# Computed mutation steps for a nanobody against a MoaD/ThiS family protein

## Target, site and starting design

The target was a MoaD/ThiS family protein from *Nesterenkonia*; proteins of this family are small sulfur carriers with a ubiquitin-like fold. Its sequence, which may be one domain of a longer protein, was as follows.

Target sequence: MGAVTVRLYAAAAEAAGTHQLSVELSSSPMALQQLLTELNETASVGRAPVADAGRVPSLERVCAQSSFLINGTRAPVSRGQVTIGDVVDVLPPFAGG

The site combined three surfaces. An exposed strand ran from Gln20 to Leu25, a helix offered Gln34, Leu35, Glu38, Leu39 and Glu41, and a loop covered Thr42 to Pro49. The strand and helix together exposed a nonpolar patch that included Val23, Leu25, Met30 and Leu35, while Glu38 and Glu41 gave the helix a negative edge.

The binder was a nanobody, numbered sequentially along the chain rather than by an antibody scheme.

Starting sequence: QVQLQESGGGLVQAGGSLRLSCAVSGSISSFNALDWYRQAPGKQRELVASLINDRVIVYADSVKGRFTITRDNAKNTVYLQMNSLKPEDTAVYYCHAYRRSEDDPGRRYDYWGQGTQVTVSS

Folding the sequences together gives this model.
Amino acid sequence: MGAVTVRLYAAAAEAAGTHQLSVELSSSPMALQQLLTELNETASVGRAPVADAGRVPSLERVCAQSSFLINGTRAPVSRGQVTIGDVVDVLPPFAGG
Amino acid sequence: QVQLQESGGGLVQAGGSLRLSCAVSGSISSFNALDWYRQAPGKQRELVASLINDRVIVYADSVKGRFTITRDNAKNTVYLQMNSLKPEDTAVYYCHAYRRSEDDPGRRYDYWGQGTQVTVSS
């Protein structure tokens, strides 16, 4: 079956430890909110399992402040749907300092 | 107490294949995520592949199409089939399992294996 491509920018890439994930779904469509919840359960764990927690914000925290595109079109988390073959961009806000 | 034991690592030529196994002392169906991570010398540990809630499989882009994560619930074992290996896949590979607390929302339990070395020669 196909996959959803998740592209991660700026703080989201830092939190996940990668700029892109390939996500295979057991069923499609999936709510955008559910996809993000599933990704948060694993992607942020590997950065600091023991000693360095809190130095890099979790992917969950970054995504809570991010906007999202599905195939280049803005999608609100509350209504977004992803299907196999979609590309999701995770766009954190600018960190002005 | 849950214990994870990796096996199957070793030295292999570029283009070759290895299958990693992770034996779990307990039912693997009780976990929210079952994962493989890797860490190369001088680099941060990175996600390689994850099975999440029996609904989602995640791969790092660098291994997509070459690596496959699977599980055998009857044997309580997680596998990583690694094909078309490249020198940049050289790392210690770690099995990881994650479960959320039922009695304290937000609390999580993480279990790590000891790691198995994979070395890919050019």

In the starting model, CDR2 lay along the target's strand: Arg55, Ile57 and Tyr59 formed backbone hydrogen bonds with target Ser26, Glu24 and Ser22. CDR3 reached the target's Glu41 through Tyr98 and Arg100.

Everything below, structures and outcomes alike, was computed by a prediction model, and no experiment has tested it. Each step was compared with the parent sequence, meaning the best design up to that point.

## Step 1: S50T

Ser50, in CDR2, made a hydrogen bond to the target's Thr42 and rested against it. The mutation added one methyl group while keeping the hydroxyl. Predicted affinity was lower than for the parent sequence, which was retained. The model gave no reliable placement for the variant, so its contacts cannot be read. The added bulk may have fitted poorly beside Thr42.

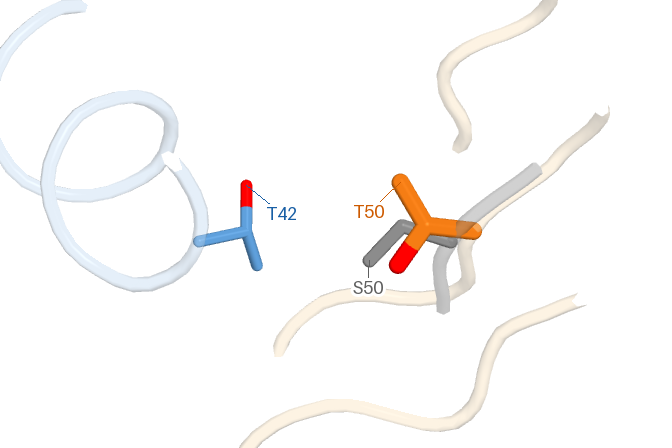
Close-up of S50T, with the old side chain in gray, the new one in orange and the target's Thr42 in blue. Here and below, any dashes link polar atoms that lie close in one sampled model; the text counts only contacts that most of the models share.

## Step 2: R108S

Arg108, in CDR3, lay at the margin of the interface, with only slight contact to the target's Asn40, Glu41, Ser44 and Val45. Serine is shorter and uncharged. The variant underperformed the parent sequence in silico and was not carried forward. Its binding pose was too uncertain to interpret, but losing a positive charge near Glu41 is a plausible cause.

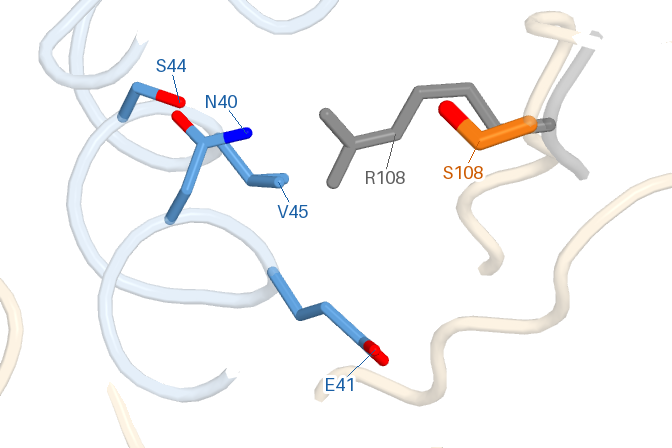
Close-up of R108S, laid onto the earlier design's pose, near target residues Asn40, Glu41, Ser44 and Val45.

## Step 3: V56R + I57H

These neighbors sat in the CDR2 stretch beside the target's strand. Val56 packed against target Met30 and Glu38, and Ile57 paired backbone to backbone with Glu24. The pair of mutations put a charged side chain and a polar one in place of two nonpolar ones. Predicted affinity was lower, and the parent sequence stayed in place. No dependable pose emerged. Polar groups may suit this partly nonpolar surface badly, though the pair does not show which mutation mattered.

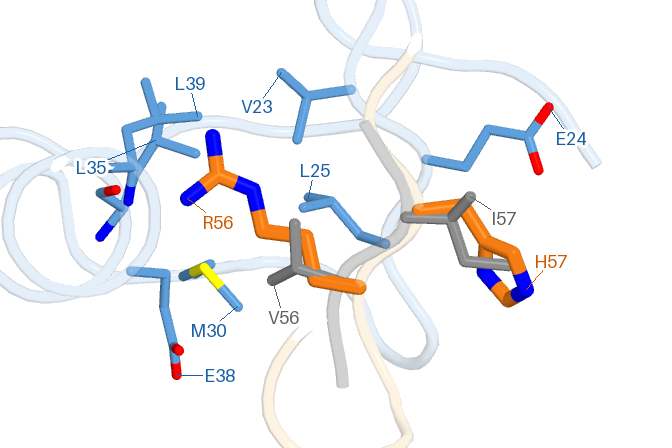
Close-up of V56R and I57H, laid onto the earlier design's pose, near target residues including Val23, Glu24, Met30 and Glu38.

## Step 4: R55K

Arg55, in CDR2, held the target's Ser26 through backbone hydrogen bonds and formed a salt bridge with Glu38. Lysine kept the positive charge on a differently shaped side chain. The variant outperformed the parent sequence in silico and replaced it. Lys55 retained the backbone bonds to Ser26 and packed against Glu38, although the salt bridge was no longer listed. Val56 also gained contact with the target's Val23. That added nonpolar contact may have helped, but the contacts do not fully account for the gain.

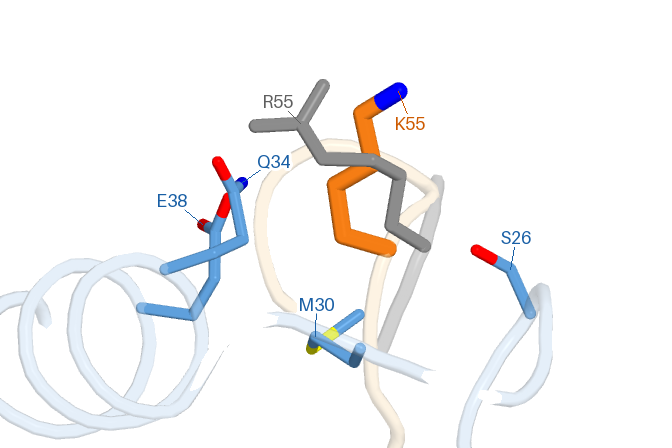
Close-up of R55K near target residues Ser26, Met30, Gln34 and Glu38.

## Step 5: S30R

Ser30, in CDR1, had no steady contact with the target. The mutation placed a long, positively charged side chain there. Predicted affinity was essentially unchanged, and the parent sequence was kept. Arg30 found no steady partner either, while His96 of the binder lost its packing on the target's Val45. The position was probably too remote from the target for the new charge to matter.

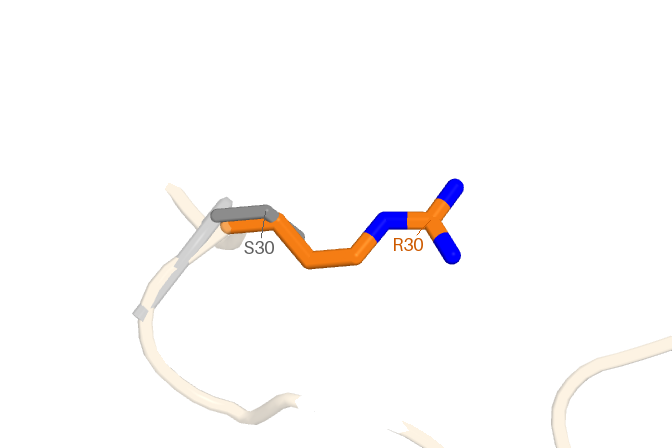
Close-up of S30R, where no target residue is close enough to be drawn.

## Step 6: K55S + Y59I

Lys55 held the target's Ser26 through its backbone and packed on Glu38. Tyr59, further along CDR2, paired by backbone with Ser22 and packed on Glu24. The mutations shortened the first side chain and removed the second's aromatic ring and hydroxyl. The variant underperformed the parent sequence by a large margin in silico and was dropped. The model could not place it with confidence. Loss of the positive charge near Glu38 may have contributed, but the two effects cannot be separated.

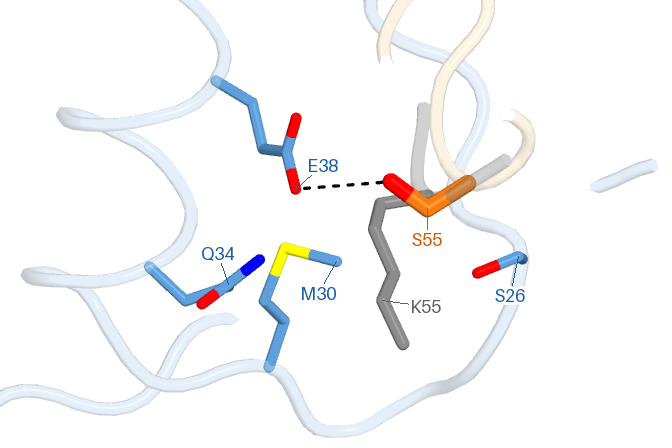
Close-up of K55S near target residues Ser26, Met30, Gln34 and Glu38.

## Step 7: Y98H

Tyr98, in CDR3, both hydrogen-bonded to and packed against the target's Glu41. Histidine offered a smaller aromatic ring that can carry a positive charge. Predicted affinity was higher, and the variant became the parent sequence. His98 kept both kinds of contact with Glu41, so the contact list alone does not explain the improvement. A partial positive charge facing the glutamate is one possible reason.

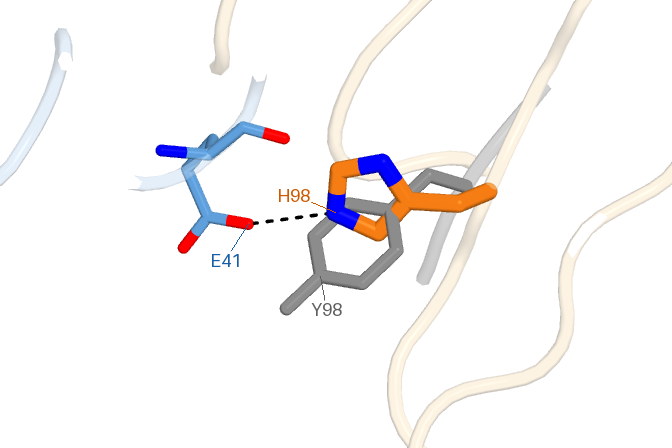
Close-up of Y98H near the target's Glu41.

## Step 8: I57P

Ile57 formed the central backbone pairing of CDR2, with the target's Glu24. Proline has a ring that constrains its backbone. The variant fell far below the parent sequence in predicted affinity and was set aside. No trustworthy pose was available. Proline is generally a poor fit for strand pairing, which probably disrupted this contact.

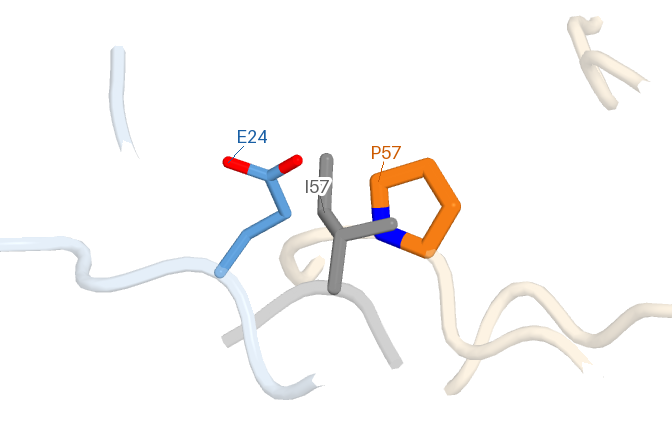
Close-up of I57P near the target's Glu24.

## Step 9: S50G + Y59D

At this stage Ser50 made only marginal contact with the target's Thr42, whereas Tyr59 paired with Ser22 through its backbone and packed on Glu24. The mutations removed one side chain and made the other short and negative. Predicted affinity was much lower, leaving the parent sequence unchanged. The variant's pose was unresolved. A negative charge close to Glu24 may have been unfavorable, but the share due to each mutation is unknown.

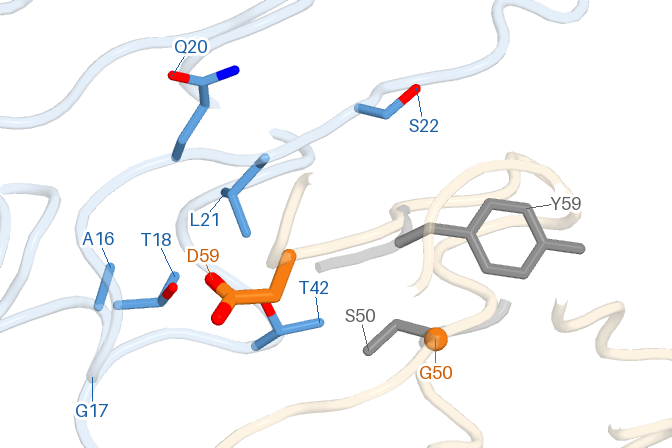
Close-up of Y59D and S50G, laid onto the earlier design's pose, near target residues including Gln20, Ser22 and Thr42.

## Step 10: D35E + Y59S

Asp35, in CDR1, had no steady target contact in the parent model; Tyr59 still paired with Ser22 and packed on Glu24. One mutation lengthened an acid, and the other replaced a large aromatic side chain with a small one. The variant underperformed the parent sequence in silico and was not adopted.

Glu35 packed on the target's Thr42 and Ala43, and its side chain bonded to the backbone of Ala43. The binder's Tyr37 also gained a side-chain bond to that backbone and packing on Ala43, while Arg45 packed on Ala48. Ser59 kept the backbone pairing but lost the packing on Glu24. Elsewhere, Tyr37 left Gly46, Ile52 left Thr42, and Lys55 lost one of its backbone bonds to Ser26. The weaker hold along the strand may have outweighed the new loop contacts, with neither mutation singled out.

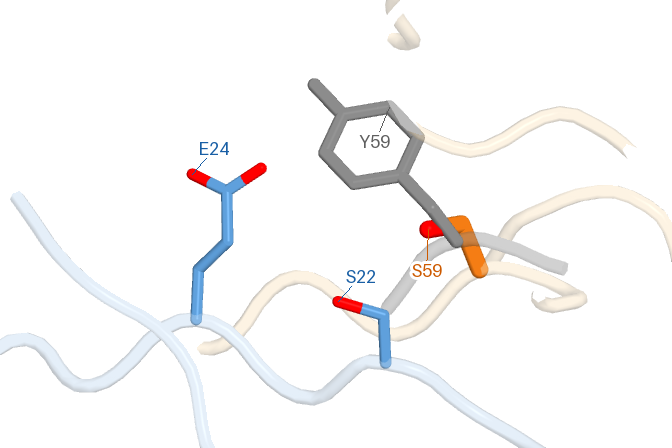
Close-up of Y59S near target residues Ser22 and Glu24.

## Step 11: R100N

Arg100, in CDR3, formed a salt bridge with the target's Glu41. Asparagine is shorter and neutral. Predicted affinity was lower, and the parent sequence remained. Asn100 still made a hydrogen bond to Glu41, but contacts also disappeared elsewhere: Tyr37 with Gly46, Ile52 with Thr42, and His96 with Val45. A neutral side chain probably could not replace the charge attraction to Glu41.

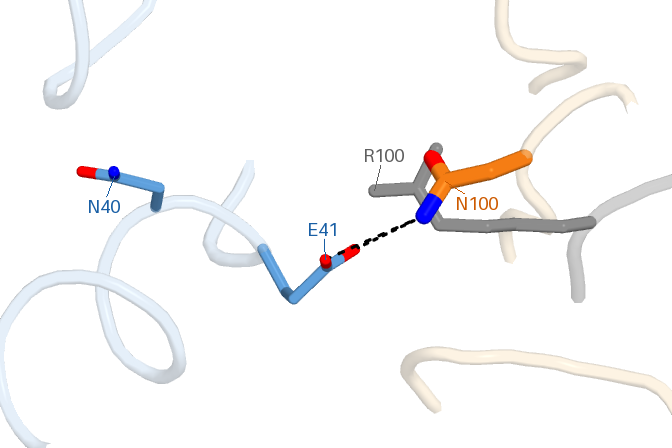
Close-up of R100N near target residues Asn40 and Glu41.

## Step 12: R100E + R108H

Arg100 formed its salt bridge with the target's Glu41, and the side chain of Arg108 bonded to that residue's backbone. The mutations reversed the charge at position 100 and put a smaller aromatic ring at 108. In silico, the variant underperformed the parent sequence heavily and went no further. Its pose could not be trusted. Repulsion between Glu100 and Glu41 is a likely contributor, though the R108H share was not isolated.

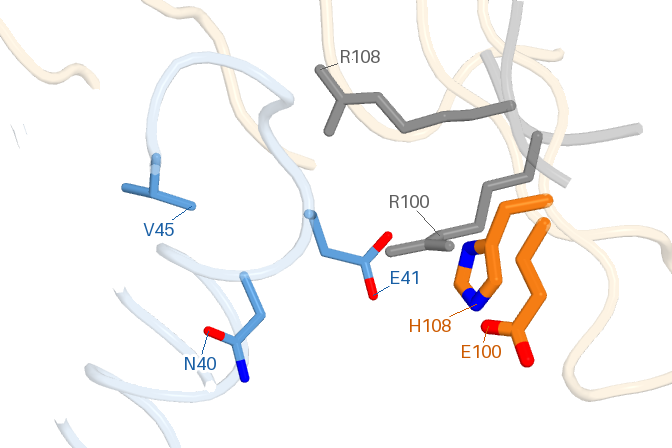
Close-up of R108H and R100E near target residues Asn40, Glu41 and Val45.

## Step 13: V56R

Val56 now packed on the target's Val23, Met30 and Glu38. This mutation tested arginine at the position by itself. Predicted affinity was lower than for the parent sequence, which was retained.

Arg56 kept those packing contacts, and its side chain added a bond to the backbone of Glu24 and a salt bridge with Glu38. The pose shifted, however. Ile57 gained packing on Glu24, and Arg108 gained a side-chain bond to the backbone of Asn40. Tyr37 lost Gly46, Asn53 lost its bond to Glu38, and Lys55 lost its backbone pairing with Ser26. Fitting a large charged group beside nonpolar residues may have cost more than the new bonds returned.

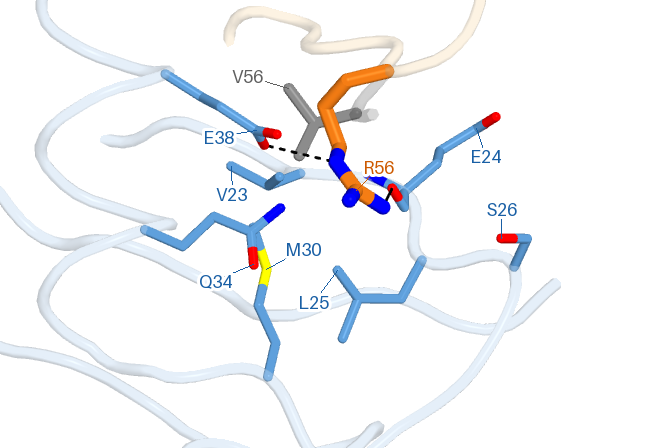
Close-up of V56R near target residues including Val23, Glu24, Met30 and Glu38.

## Step 14: V56L + I57V

Val56 packed on the target's Val23, Met30 and Glu38, while Ile57 paired with the backbone of Glu24. The mutations enlarged the first nonpolar side chain slightly and trimmed the second. The variant outperformed the parent sequence in silico and took its place.

Leu56 kept the earlier contacts and also reached the target's Leu25, Leu35 and Leu39. Val57 preserved the backbone pairing and packed on Glu24. Tyr37 gained a side-chain bond to the backbone of Ala43 and packing on that residue, and Asp110 formed a salt bridge with Arg47. Three contacts were lost: Tyr37 with Gly46, Tyr59 with Glu24, and His96 with Val45. Broader nonpolar contact around Leu56 is a reasonable explanation, but the two mutations were not tested apart.

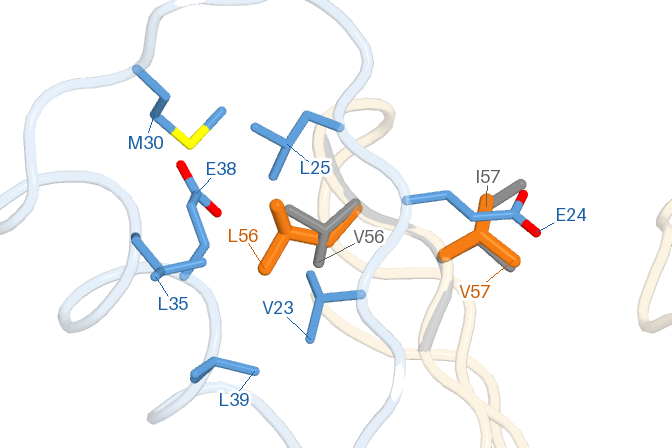
Close-up of V56L and I57V near target residues including Val23, Leu25, Met30, Leu35 and Leu39.

## Step 15: N53S

Asn53, in CDR2, made a hydrogen bond to the target's Glu38. Serine is also polar but shorter. Predicted affinity was lower, and the mutation was not kept. Ser53 had no steady target contact, and the salt bridge between the binder's Asp110 and the target's Arg47 was absent too. The shorter side chain was probably unable to reach Glu38.

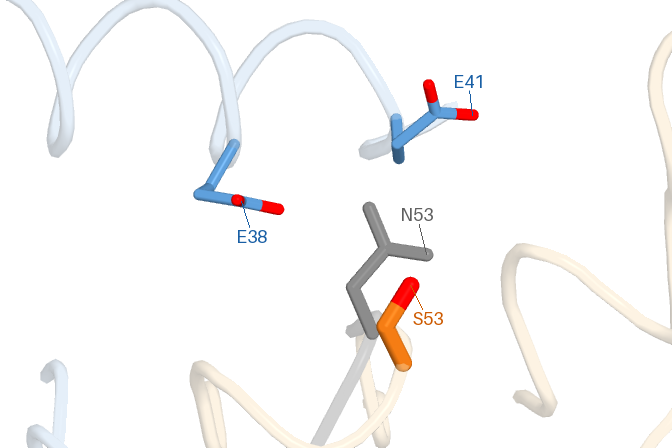
Close-up of N53S near target residues Glu38 and Glu41.

## Step 16: R100E

In the current parent model, Arg100 packed on the target's Glu41 and formed salt bridges with both Glu41 and Glu60. The mutation reversed its charge, this time without any other change. The variant underperformed the parent sequence by a wide margin in silico and was rejected. Glu100 had no steady target contact; Tyr37 lost its contacts with Ala43, and His98 no longer packed on Glu41. Charge repulsion from the two target glutamates is the likely reason.

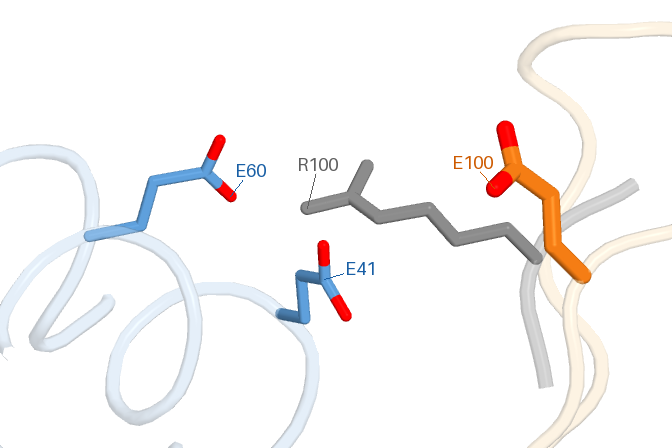
Close-up of R100E near target residues Glu41 and Glu60.

## Step 17: V58W

Val58, in CDR2, packed on the target's Leu21 and Val23. Tryptophan is also largely nonpolar but far bulkier. Predicted affinity was much lower, so the parent sequence stood. The model offered no firm pose. The large ring system was probably too big for the space a valine had filled.

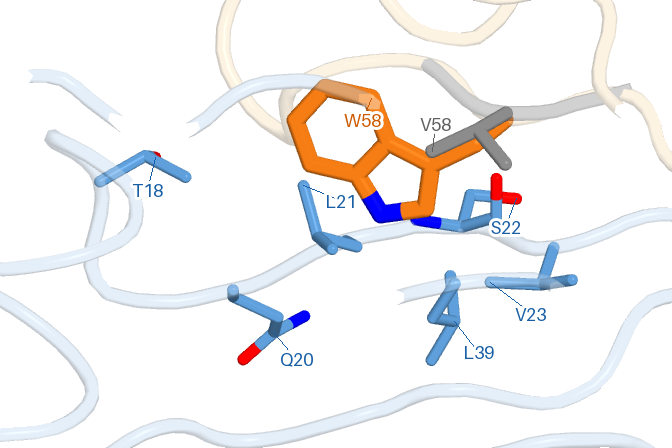
Close-up of V58W, laid onto the earlier design's pose, near target residues including Leu21 and Val23.

## Step 18: H98D

His98 packed on the target's Glu41, and its side chain bonded to that residue's backbone. Aspartate brought a negative charge and no ring. In silico, the variant was far inferior to the parent sequence and was discarded. Its placement remained uncertain, but repulsion between Asp98 and Glu41 would fit the result.

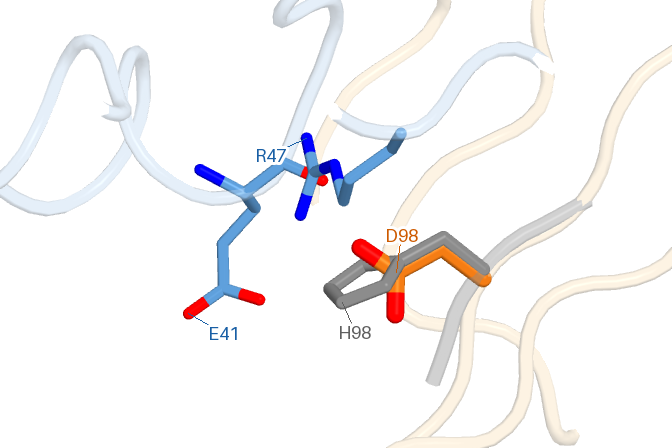
Close-up of H98D, laid onto the earlier design's pose, near target residues Glu41 and Arg47.

## Step 19: N32S

Asn32, in CDR1, packed on the target's Glu41. Serine is smaller but still polar. Predicted affinity was higher, and the variant became the parent sequence. Ser32 kept the packing and added a hydrogen bond to Glu41. Elsewhere, Tyr37 gained a bond to Thr42, and Gln44 gained a side-chain bond to the backbone of Glu14 along with packing on Val45. The smaller side chain may have allowed a closer fit at Glu41.

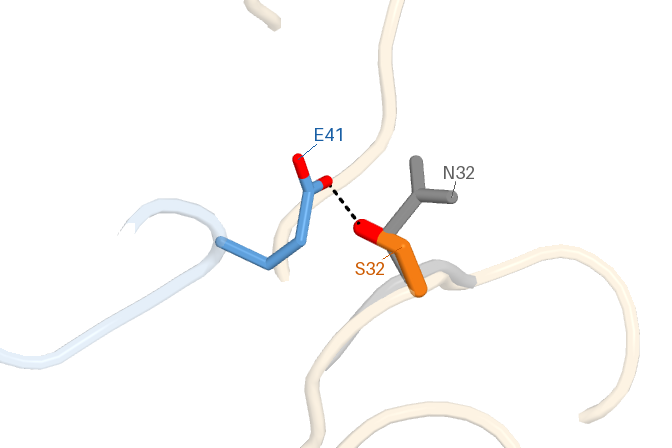
Close-up of N32S near the target's Glu41.

## Final design

The best design overall was the product of the last step. It carried N32S, R55K, V56L, I57V and Y98H, and its predicted affinity was far higher than that of the starting design.

Final sequence: QVQLQESGGGLVQAGGSLRLSCAVSGSISSFSALDWYRQAPGKQRELVASLINDKLVVYADSVKGRFTITRDNAKNTVYLQMNSLKPEDTAVYYCHAHRRSEDDPGRRYDYWGQGTQVTVSS

Its interface was modelled with confidence. CDR2 lined the target's strand, Leu56 filled the nonpolar patch, and Ser32, His98 and Arg100 converged on Glu41. Framework residues Tyr37, Gln44, Arg45 and Trp112 added contacts along the loop from Thr42 to Pro49. Whether the design binds in reality is unknown.

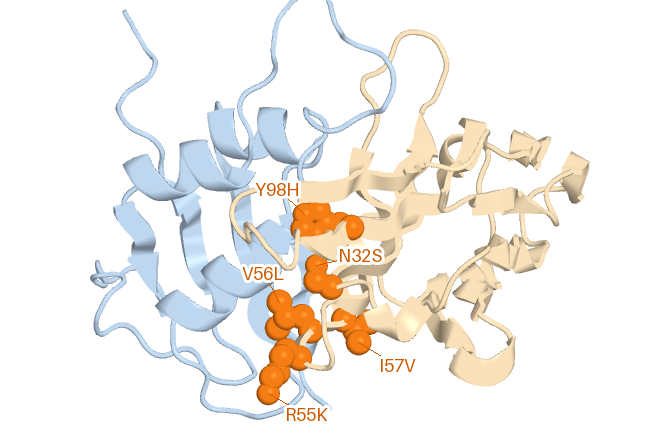
The whole final complex, with the target in pale blue, the binder in pale orange and the side chains that differ from the start shown as orange spheres.

## What this target wants from a binder

The predictions favored a CDR2 that pairs with the target's strand through its backbone and presents nonpolar side chains of the right size. At position 56, arginine alone lowered predicted affinity, while leucine raised it in combination with valine at 57. Position 57 favored a residue compatible with strand pairing, and proline was strongly disfavored. Position 58 favored a compact nonpolar side chain such as valine over tryptophan.

Around the target's glutamates, the predictions favored positive or polar groups. Lysine was preferred to arginine at 55, near Glu38, and asparagine to serine at 53. Near Glu41, arginine at 100 was better than neutral asparagine and much better than glutamate. Histidine at 98 was preferred to tyrosine, with aspartate far behind, and serine at 32 was preferred to asparagine. Arginine at 108 was better than serine.

Some lessons remain tentative. Every replacement of Tyr59 scored lower, but always alongside another mutation, so keeping tyrosine is only a cautious recommendation. Ser50 is also best left alone: threonine was unfavorable, and glycine was tried only together with Y59D. Position 30 appeared to have little influence. Above all, the predictions advised against negative charge facing Glu41, against proline in the paired strand, and against excess bulk where CDR2 meets the target's strand.